The starting design is an 85-residue minibinder directed at a bacterial sensory transduction regulator from Alphaproteobacteria. All structures and binding outcomes described here are computed, not measured.

Target sequence, which may be one domain of the protein: MTTLIADDSIATESNPLDLVEDLANANDWVYDRQDDELTAAVTGGYCEYQLRFFWREEERVLQVACVFDGRVPEAKRAAVYETLGLINERLWLGHFEMWCDEGLLMYRHATIADEEGCGLSGHHLAVMVETALSECERFYPVFQFVVWAGKTPREALDAAMLETMGEA

Starting design: SSAIEVLQEAIRELGGEVVLRIERKDDGSVVFIFIVEYEGRTYVFDFEFSKKNLEEPYIDYDKVMEMMSKWVKLKVAEIVRELRQ

The binder lays its third helix across a largely nonpolar surface formed by target residues Y46, P141, F145, W148 and A149, and its third strand joins in over F145. The second helix and the loop after it supply polar contacts, including hydrogen bonds to target G150 and E155 and a salt bridge to target K76. Each trial makes one mutation in the binder and is compared with the best design so far, initially the starting design.

## Trial 1: F49L

F49L, in the third strand, is predicted to be harmless, but brings no gain and is not kept. Phenylalanine rests against target F145, A149 and K151, whereas leucine reaches only A149. A smaller hydrophobic side chain apparently suffices.

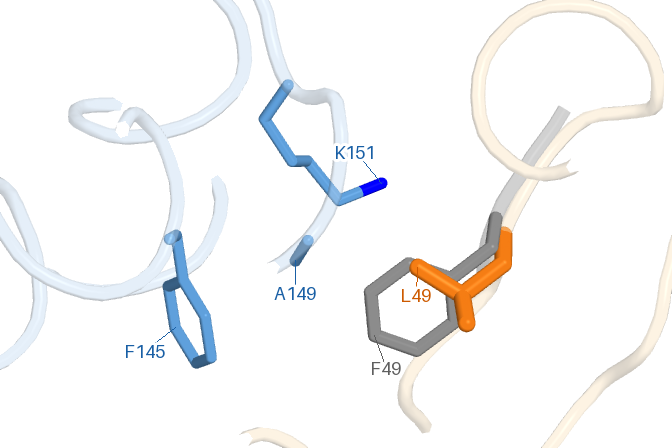
F49L beside target F145, A149 and K151, with the old side chain in gray, the new one in orange and target residues in blue. Dashes in these pictures mark polar contacts in a single prediction; some don't hold up in repeat predictions, and the text doesn't count them.

## Trial 2: F49K

With F49K, the design ranks far worse. The model finds no reliable placement for the binder, probably because lysine brings a charge to the nonpolar surface of target F145 and A149 that phenylalanine covers.

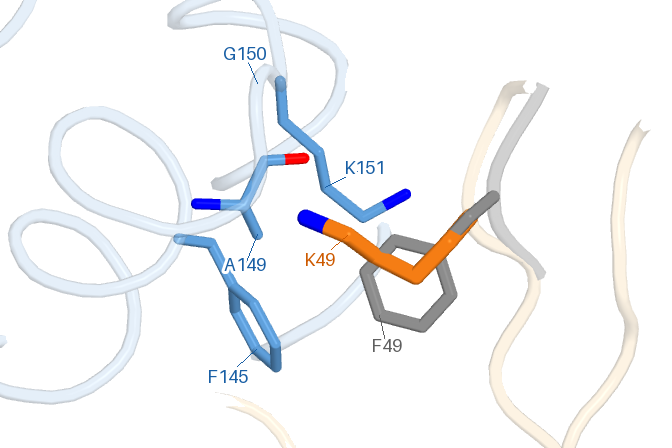
F49K overlaid on the earlier pose, with target F145, A149, G150 and K151.

## Trial 3: K75I

K75I, in the third helix, is predicted to be harmful. Lysine forms a salt bridge with target E163, while isoleucine merely grazes target T164. Binder F49 and M67 also lose touch with target F145, and binder N53 no longer lies against target G150, suggesting that the charge pair helps seat the binder.

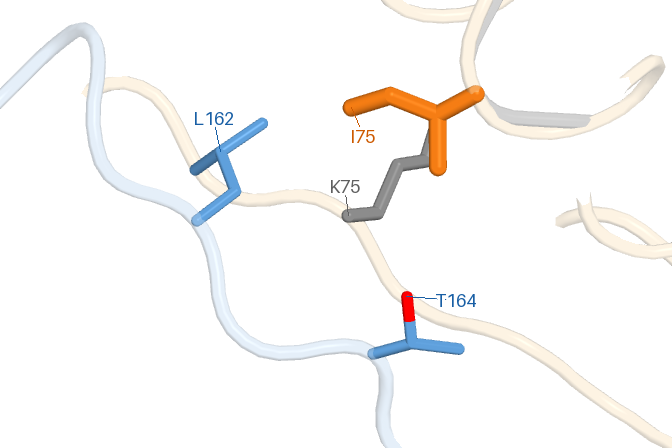
K75I with the old binder overlaid on the new pose, near target L162 and T164.

## Trial 4: N53Q

N53Q, in the second helix, makes the design far less likely to bind, by the model. Asparagine hydrogen-bonds to target E155 and the backbone of G150, and leans on K151. Glutamine keeps the E155 bond and still touches G150, but loses the backbone bond and the K151 contact. Its extra methylene seems to carry the amide too far to serve both partners.

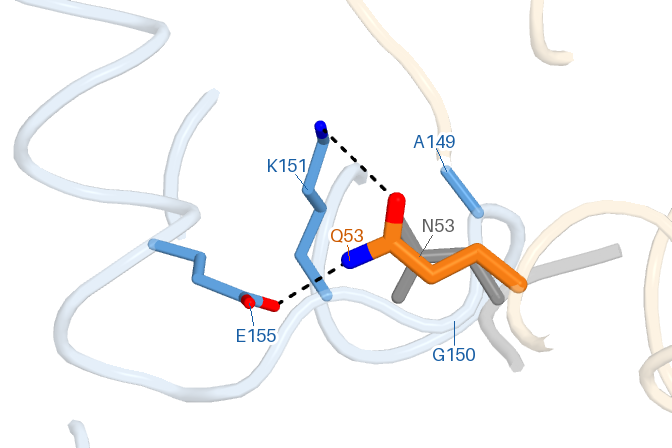
N53Q among target A149, G150, K151 and E155.

## Trial 5: K63F

The ranking is about the same after K63F, in the third helix, so lysine stays. Both side chains lie against target W148, and phenylalanine also reaches Q144. That gain may be offset elsewhere, since binder F49 parts from target F145 and binder V64 from target W148.

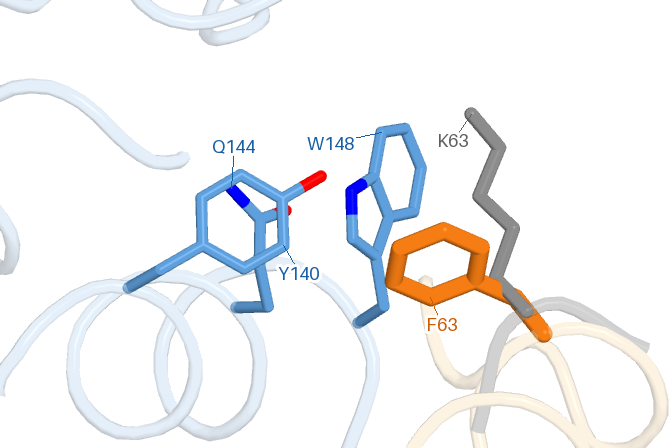
K63F with target Y140, Q144 and W148.

## Trial 6: V64K

V64K, one residue along the helix, ranks far worse. Valine nestles against target W148 and A149, and the lysine variant cannot be placed with confidence. A long, charged side chain is probably a poor match for this close nonpolar contact.

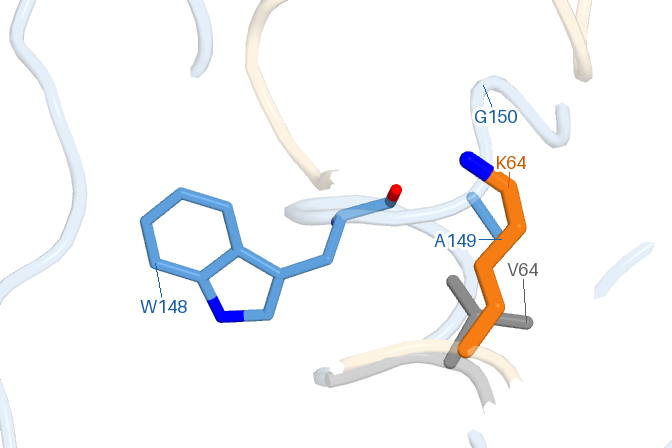
V64K superimposed on the earlier pose, beside target W148, A149 and G150.

## Trial 7: E48D

E48D, in the third strand, is predicted to be very harmful. Glutamate 48 hydrogen-bonds to target K151 through its backbone, which aspartate shares, yet no dependable complex emerges. The contacts do not explain this, although aspartate's lower preference for strands may contribute.

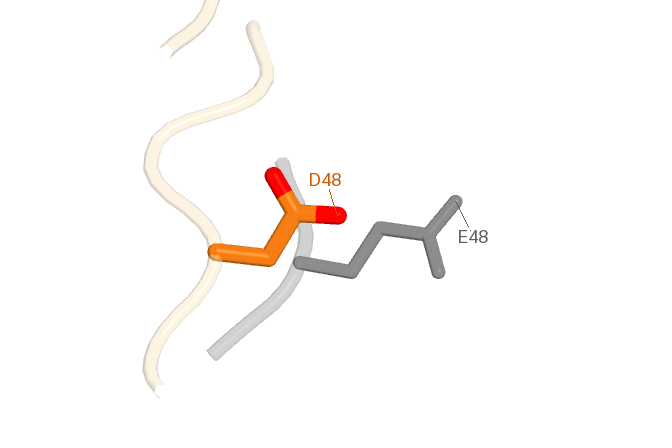
E48D overlaid on the earlier pose, with no target residue near enough to draw.

## Trial 8: D60Y

By the model, binding is far less likely with D60Y, in the loop before the third helix. Aspartate touches target W148, and their backbones share a hydrogen bond. With tyrosine, the binder's position is uncertain. Aspartate often stabilizes the start of a helix, so it may hold this backbone in the shape needed to meet W148.

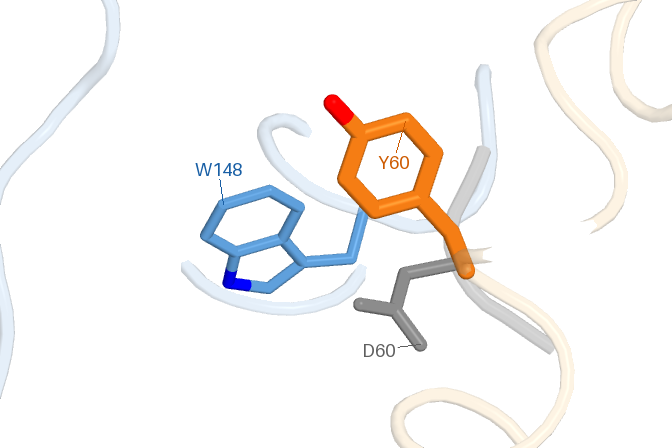
D60Y placed on the earlier pose, next to target W148.

## Trial 9: F49Y

The F49Y variant ranks far worse. Tyrosine adds only a hydroxyl to the ring that meets target F145, A149 and K151, but the model no longer settles on a binding arrangement. Since leucine is tolerated and lysine is not, the likely difficulty is burying a polar group, perhaps compounded by crowding.

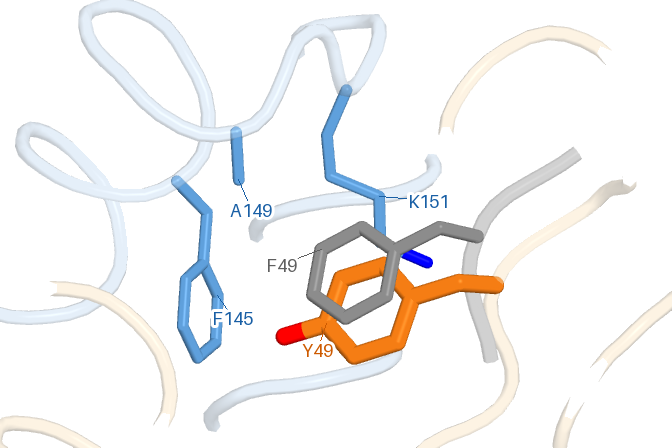
F49Y with target F145, A149 and K151.

## Trial 10: L74D

L74D, late in the third helix, is predicted to do considerable harm. Leucine covers target loop residues G45 and Y46, while the aspartate variant has no convincing fit. A short carboxylate is presumably a poor substitute for that hydrophobic cover, and it may also weaken the helix.

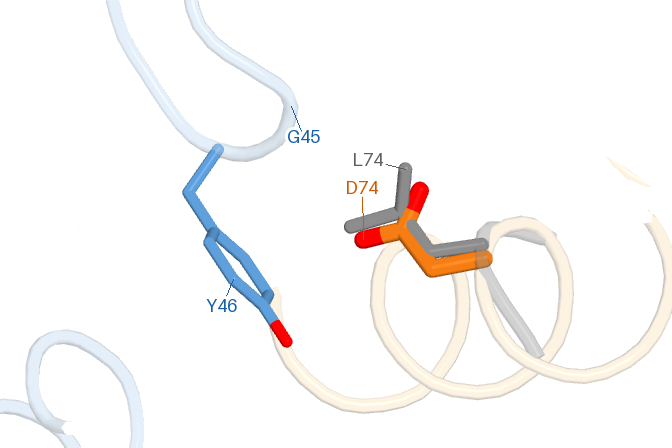
L74D overlaid on the earlier pose, by target G45 and Y46.

## Trial 11: K70Y

K70Y, a helical turn earlier, ranks worse. Lysine runs along target Y46 and hydrogen-bonds to its backbone. Tyrosine touches target G45 and Y46 without that bond, while binder L74 loses both residues and binder W71 loses target P141. The ring appears to make its contacts at its neighbors' expense.

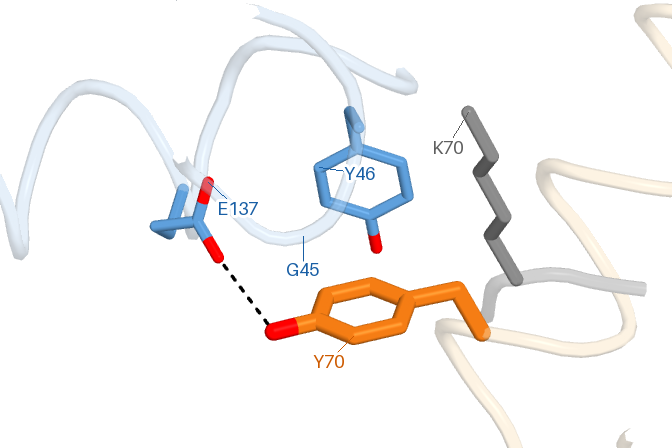
K70Y near target G45, Y46 and E137.

## Trial 12: M67L

M67L, in the third helix, ranks better and is carried forward into the best design so far. Methionine contacts target P141, Q144 and F145. Leucine retains these and adds Y46, Y140 and W148. Its compact, branched shape probably fits this aromatic-rich hollow more snugly, with less flexibility to give up on binding.

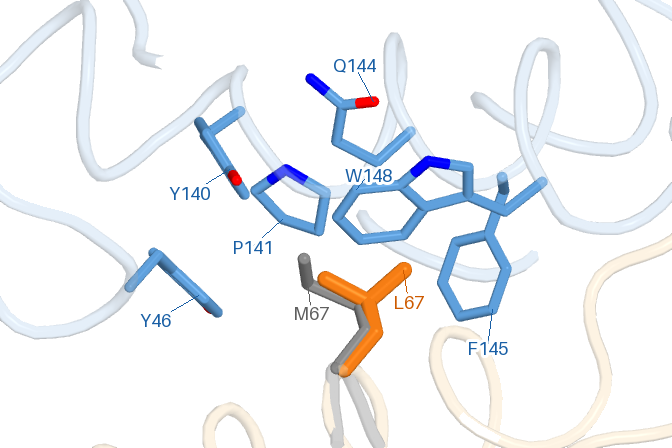
M67L among target Y46, Y140, P141, Q144, F145 and W148.

## Trial 13: F45N

F45N, in the third strand, ranks far worse than the M67L design on which it is built. Binder F45 has no consistent contact with the target, so the interface does not explain why the variant lacks a reliable placement. The phenylalanine may support the binder's own core in a way that a small polar residue cannot.

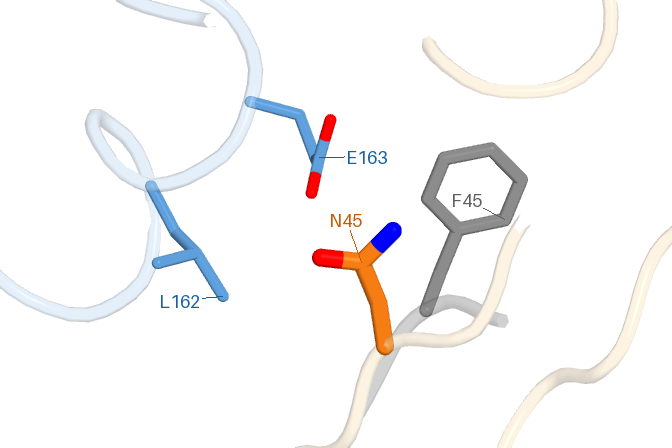
F45N superimposed on the earlier pose, with target L162 and E163.

## Trial 14: W71L

W71L, in the third helix, is predicted to be neutral and is not retained. In the best design so far, tryptophan touches target Y46, P141 and E163 and hydrogen-bonds to the backbone of A160. Leucine meets target P141, A160 and L162 without that bond. Binder F45 and F47 also gain target L162, while binder L67 loses target Y140, and these exchanges seem to cancel.

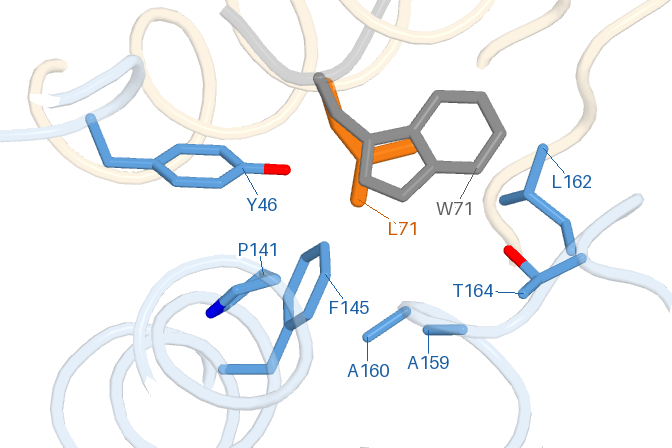
W71L with target Y46, P141, F145, A159, A160, L162 and T164.

## Trial 15: M68E

With M68E, also in the third helix, the model rates the design far less likely to bind. Methionine sits against target F145, and the glutamate variant yields no trustworthy complex. The probable cost is stripping water from a carboxylate beside a nonpolar ring.

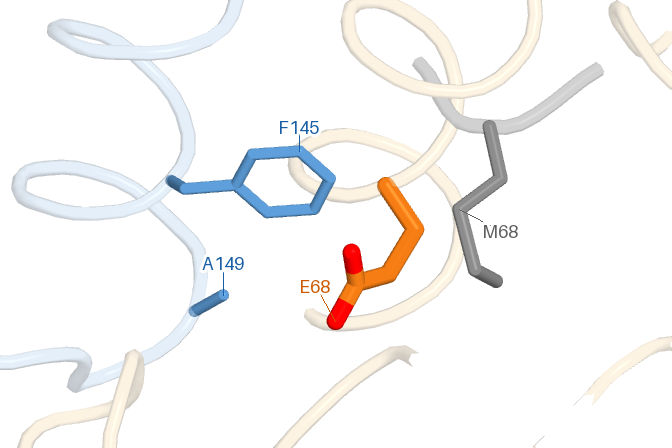
M68E placed on the earlier pose, beside target F145 and A149.

## Trial 16: F49E

F49E is predicted to be very harmful. Glutamate gives up phenylalanine's contacts with target F145 and K151 and only brushes A149. Binder N53 loses hydrogen bonds to target K151 and E155, and binder E56 leaves target G150. Both charges and a hydroxyl fare badly at position 49, which points to a need for a nonpolar side chain.

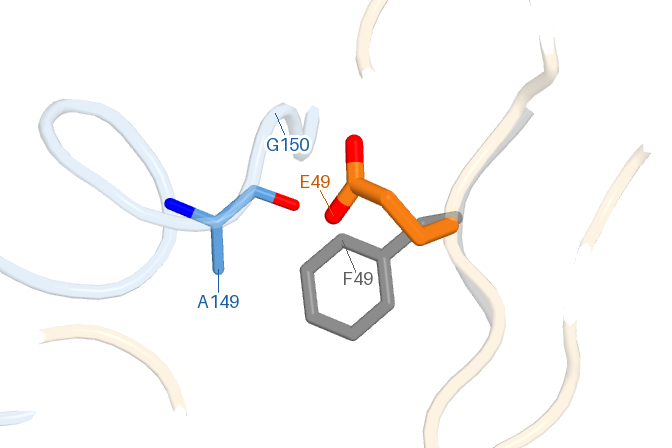
F49E with the old binder overlaid on the new pose, near target A149 and G150.

## Trial 17: W71M

W71M makes the design more likely to bind, by the model, and is kept. Methionine preserves tryptophan's contacts with target Y46 and P141, adds F145, and rests against A160 instead of hydrogen-bonding to it. The contact with target E163 disappears, as does that between binder M68 and target F145. Since leucine brings no gain here, smaller size alone is an unlikely explanation. The flexible chain may instead be able to span Y46, F145 and A160 together.

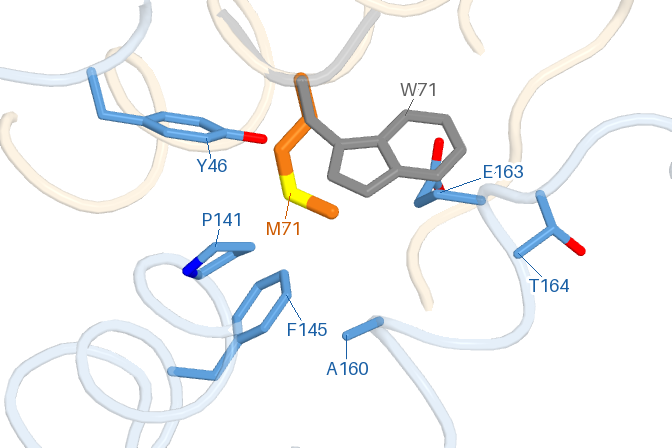
W71M among target Y46, P141, F145, A160, E163 and T164.

## The final design

The best design overall carries M67L and W71M and ranks far better than the start, with a confidently predicted interface.

Final sequence: SSAIEVLQEAIRELGGEVVLRIERKDDGSVVFIFIVEYEGRTYVFDFEFSKKNLEEPYIDYDKVMELMSKMVKLKVAEIVRELRQ

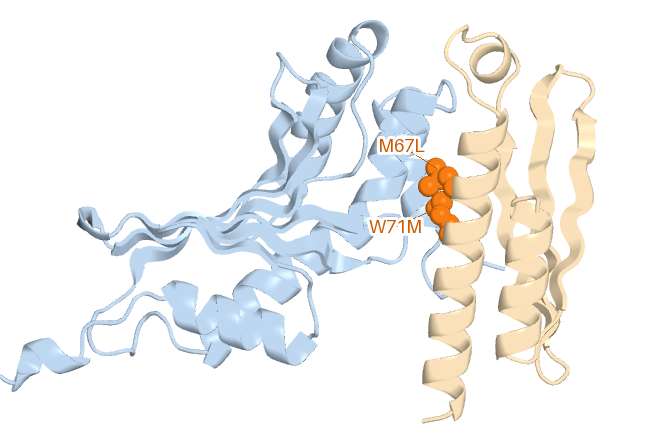
The whole final complex, with the target in pale blue, the binder in pale orange and the side chains that differ from the start as orange spheres.

The predictions favor a binder that covers target Y46, P141, F145, W148 and A149 with well-fitted nonpolar side chains. On the binder's third helix, these are valine at 64, leucine at 67, methionine at 71 and leucine at 74, with methionine preferred over glutamate at 68. On its third strand, position 49 takes phenylalanine or leucine, and F45 is worth retaining, possibly for the fold.

Around this center, the model prefers specific polar residues in the binder: N53 for target G150 and E155, K70 for the backbone of target Y46, and E48 and D60 where the binder's backbone bonds to the target. Lysine is also favored over isoleucine at 75 in the starting design, although its salt bridge is absent from the final interface, while position 63 accepts lysine or phenylalanine. The predictions argue against charges in the nonpolar patch, a hydroxyl at 49, tyrosine at 60 or 70, and even a one-carbon shortening at 48 or lengthening at 53.